Substitutions in a minibinder against a bacterial HEPN domain protein

Target, a bacterial HEPN domain-containing protein: MEEKKKELALYRLKQAEETFDEAEFLLNGKKSPRAVINRIYYSMFYAVLALLIFEPYSSSKHSGVLSYFNVRFIKDGIFTTEMGEAINTAFEIRQRGDYKEYVELTSEQVEPFLEKTEKFIKEVKSYLQAKSLI

Starting binder, 72 residues: GEEERRQFFAIATVSVQTDADEKGESYADFPEQVEAIARRDYLPLLGEEEYQEFLAFFRREMRKQVAEAAAQ

Predicted starting complex, target first:
């Protein structure tokens, strides 16, 4: 089981990194901000999936993943509140076309998420490495 | 243990859903395509016997979620 968990976690981190590369490519190519934020969201979500492989997480629902991450890793201070804000805001922008100031989503609004996503993945990977899980 | 295995199956189920959602393939409309994702990622990892246990779990959870969505 532990070897299977490690293998799967590395696969999900690779997915996160590849999805980040796609978001960066789309932004640099002046493509739709909605397409870019979609890639940003999935990139961070794949990193969270890698994290949760080693947790007593028991829900099979997508919405349970973010709720668990926010309570276990953000509220408890394991990761910064900026990381929680990044994935939660990206989730809301993706789910709701009328979310706050993101109704007419622009490249300028999306661009800061690239750096935040890169850091998000790095922090998750560093956490897993520091725990000797990967 | 049984609880750890169920937890692994639960997160595995979410991961298959995530990959399917990213491709625009809901289980309701594309059950064979979604199950192909499950097979691709989890048959090599788990082996045949444990994969069949996972697949049974996955199908129950996905059918339950599809039924819940249809009732709303």
């Amino acid at each position: 089981m532990e070897e299977k968990k490690k293998e799967l976690a590395l696969y999900r981190l690779k997915q996160a990194e590849e999805t980040f590369d796609e978001a960066e490519f789309l932004l640099n190519g002046k493509k739709s901000p909605r397409a870019v934020i979609n890639r940003i969201y999935y990139s961070m979500f794949y990193a969270v999936l890698a994290l949760l492989i080693f947790e007593p997480y028991s829900s099979s629902k997508h919405s349970g993943v973010l709720s668990y991450f926010n309570v276990r890793f953000i509220k408890d201070g394991i990761f910064t509140t900026e990381m929680g804000e990044a994935i939660n805001t990206a989730f809301e922008i993706r789910q709701r076309g009328d979310y706050k100031e993101y109704v007419e989503l622009t490249s300028e609004q999306v661009e800061p998420f690239l750096e935040k996503t890169e850091k998000f993945i790095k922090e998750v990977k560093s956490y897993l490495q520091a725990k000797s899980l990967i | 243990g049984e609880e750890e295995r169920r937890q692994f199956f639960a997160i595995a189920t979410v991961s298959v859903q995530t990959d399917a959602d990213e491709k625009g393939e809901s289980y309701a409309d594309f059950p064979e395509q979604v199950e192909a994702i499950a097979r691709r990622d989890y048959l090599p990892l788990l082996g045949e016997e444990e994969y069949q246990e996972f697949l049974a779990f996955f199908r129950r959870e996905m059918r339950k979620q599809v039924a819940e969505a249809a009732a709303q």

The site lay mainly on the target's helices. Binder helix 1 ran along a hydrophobic strip including target Leu8, Phe45, Leu49, Leu52 and Ile53, flanked by the loop from Glu55 to Lys61. Helix 2 met target Tyr11 and Arg12, and helix 3 reached target Lys4, Ser60 and Lys61. All structures and outcomes here were computed, with no affinity measurements behind them. The starting binder served as the first lead.

1. With isoleucine in place of Phe8 and tryptophan in place of Glu22, predicted binding dropped. Ile8 kept the contacts with target Met1, Lys5 and Leu8. Trp22 lay against target Thr19, Arg39 and Tyr42, but gave up the salt bridge to Arg39 and the hydrogen bond to Tyr42. Binder Asp19 also lost its salt bridge to target Arg12. Either substitution could have been responsible, and neither was kept.

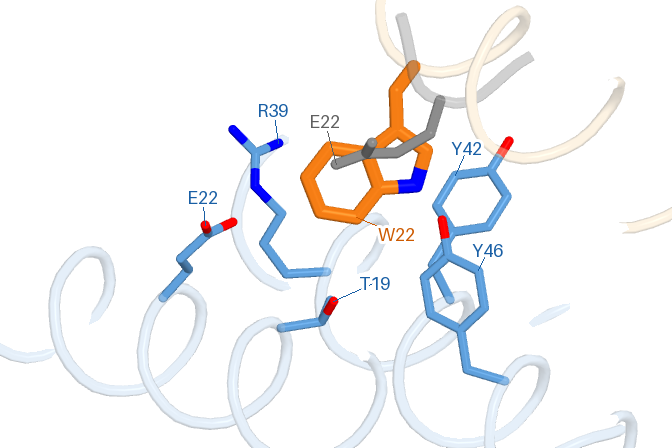
Tryptophan in place of Glu22 near target Thr19, Arg39, Tyr42 and Tyr46, with the old side chain gray, the new one orange and target residues blue. Each close-up shows one of several predicted models, with close polar atoms joined by dashes; the text goes by what most predictions agree on, which may be fewer bonds.

2. My read on proline in place of Arg6 with tryptophan in place of Tyr42 was a large loss in predicted affinity. Trp42 still touched target Leu8 but lost the tyrosine's hydrogen bond to target Arg12, and binder Asp41 lost its salt bridge to that arginine. Position 6 had no steady target contact, although proline could have disturbed helix 1.

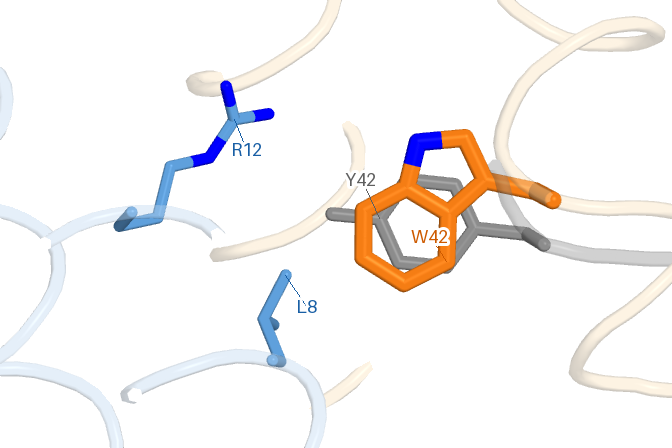
Tryptophan in place of binder Tyr42, with target Leu8 and Arg12.

3. Benchmarked against the current lead, the mutant with arginine in place of Gln17 ranked far lower for predicted binding. Gln17 had hydrogen-bonded to the backbone of target Ser60, whereas the mutant could not be placed reliably. A long, positive side chain may have been unwelcome so near target Lys61.

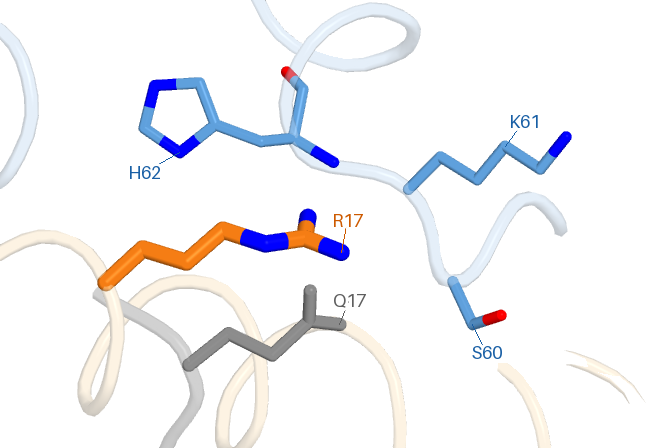
Arginine in place of Gln17, overlaid on the earlier pose beside target Ser60, Lys61 and His62.

4. Tyrosine in place of Ile11 with leucine in place of Gln65 seemed to diminish modelled affinity sharply. Tyr11 kept target Leu52 and Ile53 and hydrogen-bonded to the Leu49 backbone, but lost Tyr57. Leu65 abandoned the glutamine's hydrogen bonds to target Ser60, and binder Glu4 lost its salt bridge to target Lys5. Both the bulkier ring and the missing polar contacts were plausible causes.

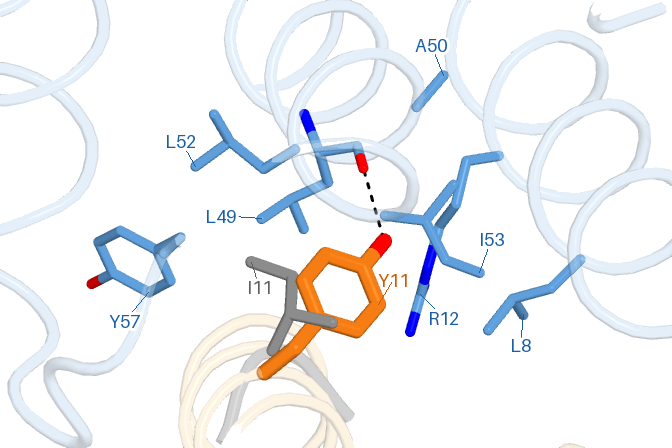
Tyrosine in place of Ile11, among target Leu49, Leu52, Ile53 and Tyr57.

5. Introduced into the current lead, tyrosine in place of Val14 produced a large loss in predicted binding. Valine had nestled among target Phe45, Ser60, Lys61 and Val65, and the mutant's position on the target was uncertain. I inferred that this pocket had too little room for an aromatic ring.

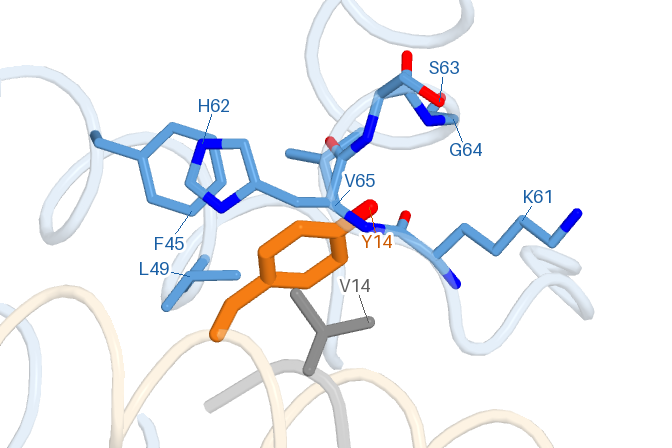
Tyrosine in place of Val14, overlaid on the earlier pose near target Phe45, Leu49, Lys61 and Val65.

6. Given tyrosine in place of Phe8 and glycine in place of Glu50, predicted binding probably dropped. Tyr8 retained the phenylalanine's partners and added target Lys4, but that lysine lost both its salt bridge from position 50 and its contact with binder Leu45. Glycine might also have loosened helix 3. The current lead stood.

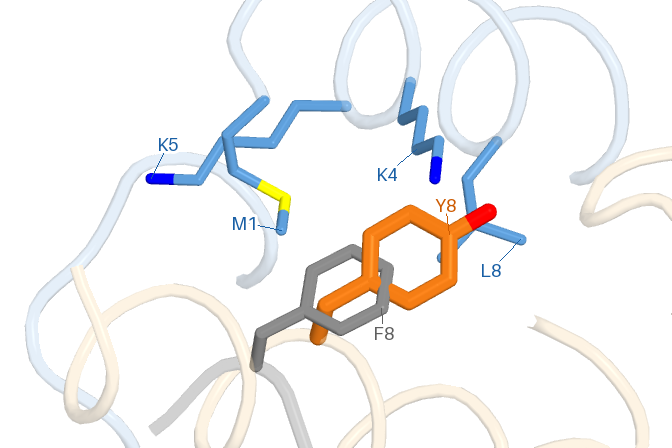
Tyrosine in place of Phe8, with target Met1, Lys4, Lys5 and Leu8.

7. I read phenylalanine in place of Ile11 with tryptophan in place of Val14 as a large loss in computed affinity. The original pair had filled the surface between target Phe45 and Tyr57, and the mutant yielded no trustworthy arrangement. Crowding seemed likely, as with the earlier tyrosines at these positions.

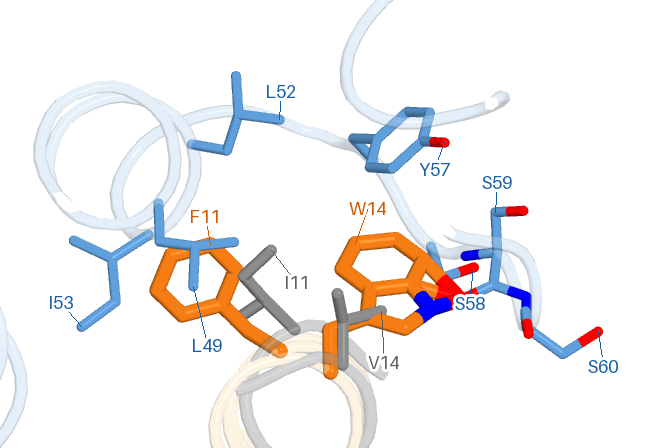
Phenylalanine in place of Ile11 and tryptophan in place of Val14, near target Leu49, Leu52, Ile53, Tyr57 and Ser60.

8. Against the current lead, the mutant with glutamate in place of both Asp41 and Arg63 ranked higher for predicted binding. Glu41 preserved the hydrogen bond to target Tyr11 and the salt bridge to Arg12, while position 63 stayed off the interface. No new contact explained the gain, although longer reach at 41 or a more negative binder could have suited this basic site. Both substitutions were carried forward.

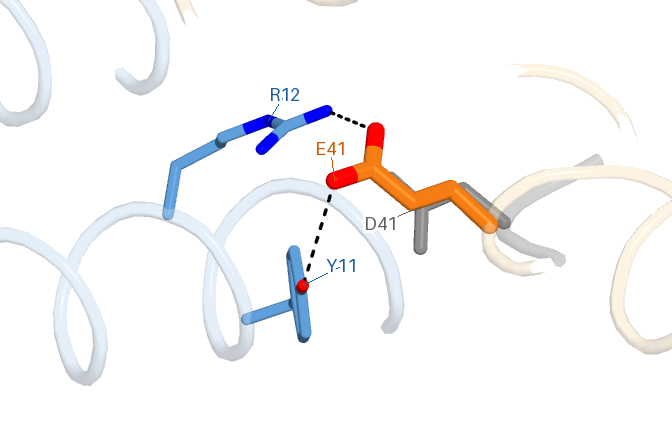
Glutamate in place of Asp41, with target Tyr11 and Arg12.

9. Isoleucine in place of Gln17 with valine in place of Glu50 seemed to leave predicted affinity about level. Ile17 only grazed target Ser60, losing the hydrogen bond, and Val50 lost the salt bridge to target Lys4. Meanwhile, binder Asp21 gained bonds to target Tyr42 and Arg94. The lost bonds were apparently dispensable or compensated. The current lead was retained.

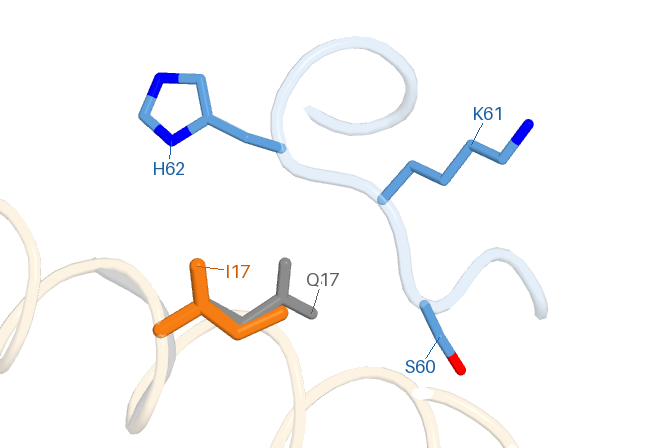
Isoleucine in place of Gln17, with target Ser60, Lys61 and His62.

10. In the current lead, glycine in place of Ala12 produced a gain in predicted binding. Neither residue made steady target contact. Elsewhere, binder Glu41 settled against target Tyr11 and binder Leu45 against target Leu8, while binder Ser15 lost its hydrogen bond to target Arg12. Removing the methyl group may have let the helices reseat. This mutant became the current lead.

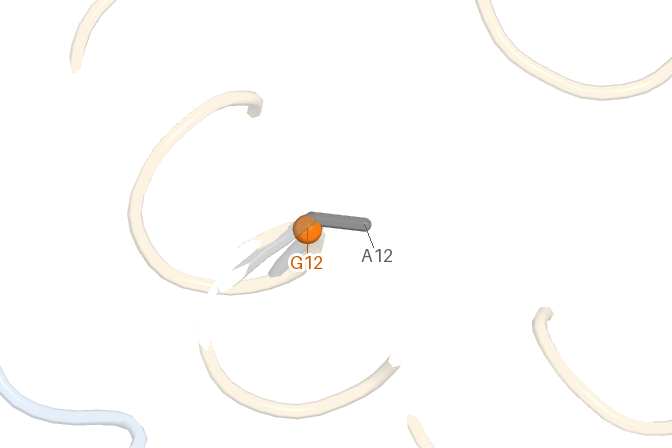
Glycine in place of Ala12, with no target residue close enough to be drawn.

11. With tyrosine in place of Glu4 and asparagine in place of Gln7, predicted binding fell steeply. Tyr4 still touched target Lys5, but lost the salt bridge and the contact with target Met1. The shorter Asn7 reached target Pro56 but no longer Ser58. Together they probably loosened the start of helix 1.

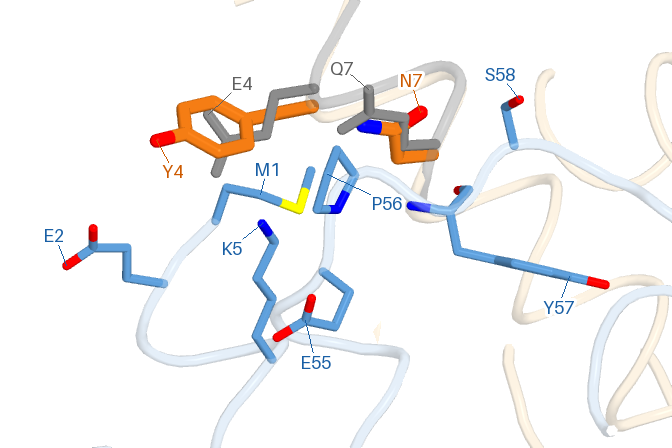
Tyrosine in place of Glu4 and asparagine in place of Gln7, near target Met1, Lys5, Pro56 and Ser58.

12. My read on tryptophan in place of Glu4 with tyrosine in place of Glu22 was a large loss in expected affinity. The glutamates had paired with target Lys5 and Arg39 at opposite ends of helix 1, and the mutant had no dependable binding geometry. Lost charge or added bulk at either end could have been the cause.

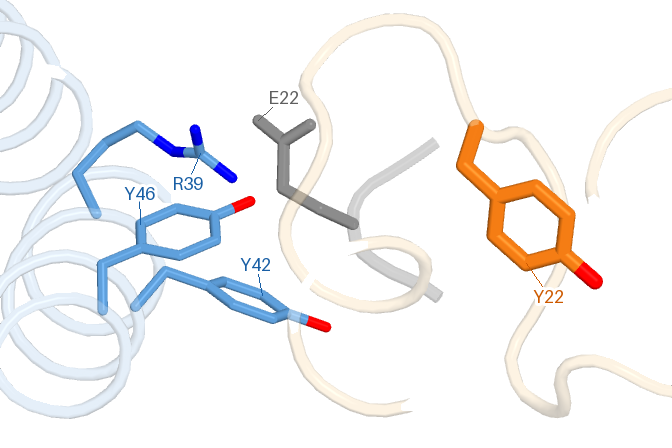
Tyrosine in place of Glu22, overlaid on the earlier pose near target Arg39, Tyr42 and Tyr46.

13. Compared with the current lead, the mutant with leucine in place of Phe8 and isoleucine in place of Leu46 ranked far lower for predicted binding. The new leucine kept target Met1 and Lys5 but missed target Leu8. Ile46 drew closer to target Lys4, adding a backbone hydrogen bond. Binder Ile11 and Thr18 lost target Ile53 and Leu49, respectively, suggesting poorer seating along the hydrophobic strip.

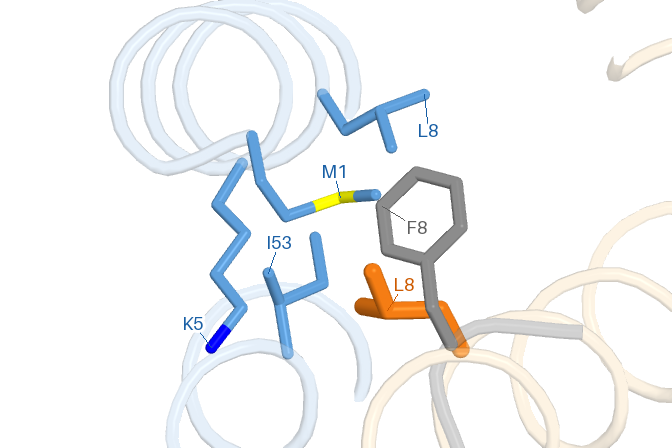
Leucine in place of Phe8, with target Met1, Lys5, Leu8 and Ile53.

14. Isoleucine in place of Leu46 alone seemed to leave modelled affinity intact. Both side chains merely brushed target Lys4, and the substitution was not kept. This pointed to position 8 as the main source of the previous loss, perhaps because leucine covered less surface than an aromatic ring.

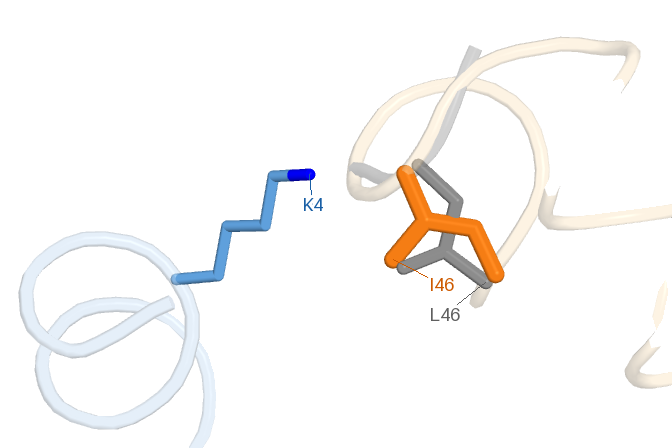
Isoleucine in place of Leu46, with target Lys4.

15. Introduced together, glycine in place of Ser15 and arginine in place of Glu50 produced a large loss in predicted binding. Ser15 had only lightly touched target Arg12 and Leu49, and Glu50 had paired with target Lys4. The mutant's placement was unresolved. Since valine at 50 had been tolerated, repulsion from Lys4 or a second glycine weakening helix 1 seemed likelier causes than the missing salt bridge alone.

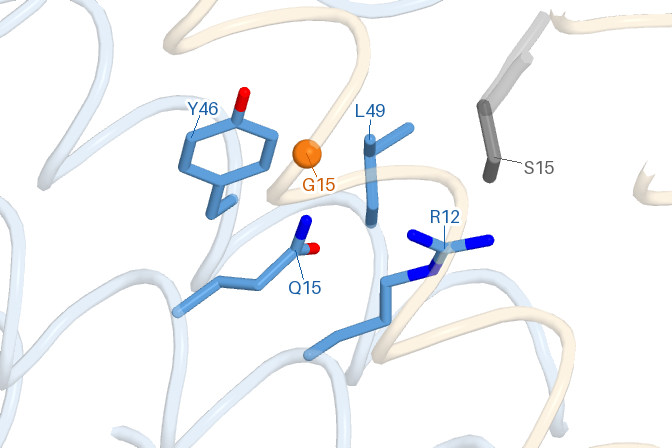
Glycine in place of Ser15, overlaid on the earlier pose near target Arg12, Gln15, Tyr46 and Leu49.

16. Given arginine in place of Gln65 and isoleucine in place of Glu68, predicted binding dropped. Arg65 still hydrogen-bonded to target Ser60, though no longer to its backbone, and Ile68 lost the salt bridge to target Lys61. That lysine now had a positive neighbor instead of an acidic partner, a likely penalty.

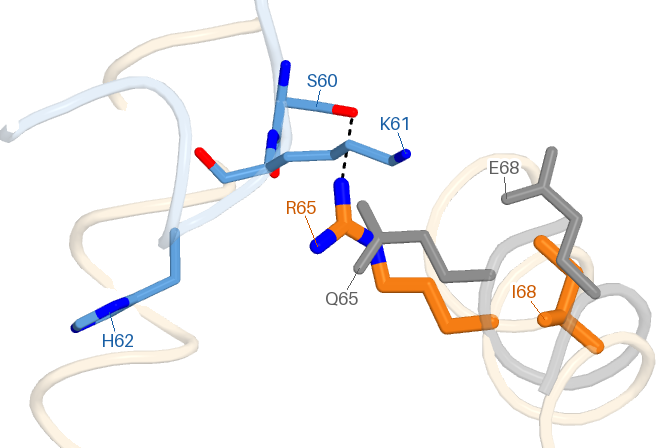
Arginine in place of Gln65 and isoleucine in place of Glu68, near target Ser60, Lys61 and His62.

17. I read leucine in place of Glu22 with arginine in place of Lys23 as a gain in predicted affinity. Leu22 gave up the salt bridge to target Arg39 and the hydrogen bond to target Tyr42, but rested against both residues and Tyr46. It also removed a negative charge near the target's own Glu22. Arg23, like the lysine, made no steady target contact. Leucine may have fitted better than the larger aromatics, but it was never tested alone. Both substitutions were kept.

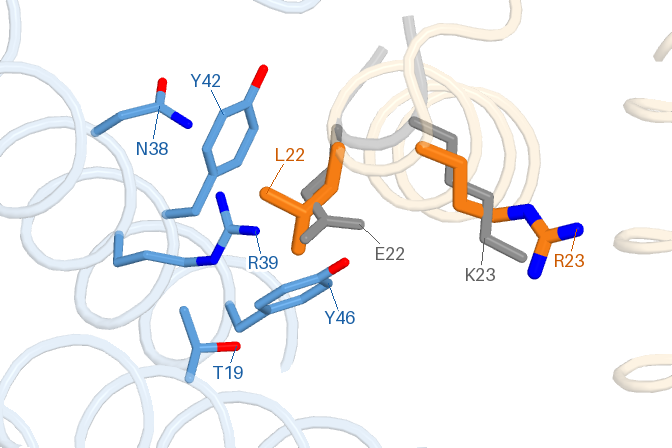
Leucine in place of Glu22 and arginine in place of Lys23, near target Arg39, Tyr42 and Tyr46.

That mutant was the best overall. It carried Gly12, Leu22, Arg23, Glu41 and Glu63, had a confidently modelled interface, and ranked far above the start for predicted binding.

Final binder: GEEERRQFFAIGTVSVQTDADLRGESYADFPEQVEAIARREYLPLLGEEEYQEFLAFFRREMEKQVAEAAAQ

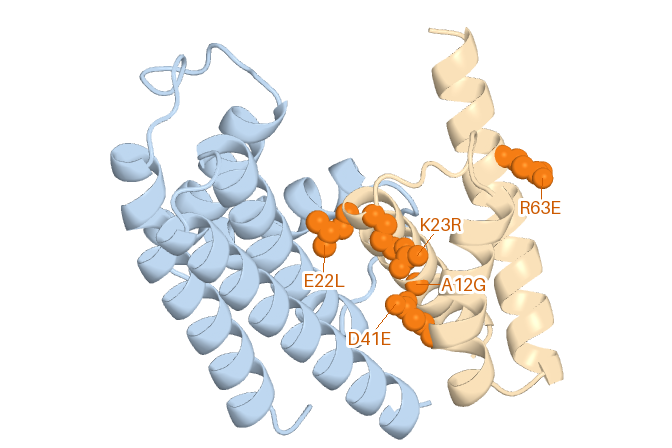
The final complex, with the target pale blue, the binder pale orange and side chains that differ from the start as orange spheres.

The predictions favored a closely fitted helix 1: phenylalanine at 8 against target Leu8, compact branched side chains at 11 and 14 on the hydrophobic strip, and glycine at 12 just off the interface. Leucine at 22 accompanied a gain beside the target's tyrosines. Binder Thr18 and Asp19 also carried the interface but were never varied.

Around this core, the favored designs offered polar partners: binder Glu4 for target Lys5, Glu41 and Tyr42 for target Arg12, Gln7 and Gln65 for the target's loop, and Glu68 for target Lys61. Binder positions 17, 46 and 50 tolerated the branched hydrophobic residues tried. The predictions argued against leucine at 8, aromatic rings at 4, 11, 14 or 22, proline within helix 1, and arginine near the target's lysines, although much of that evidence came from paired substitutions.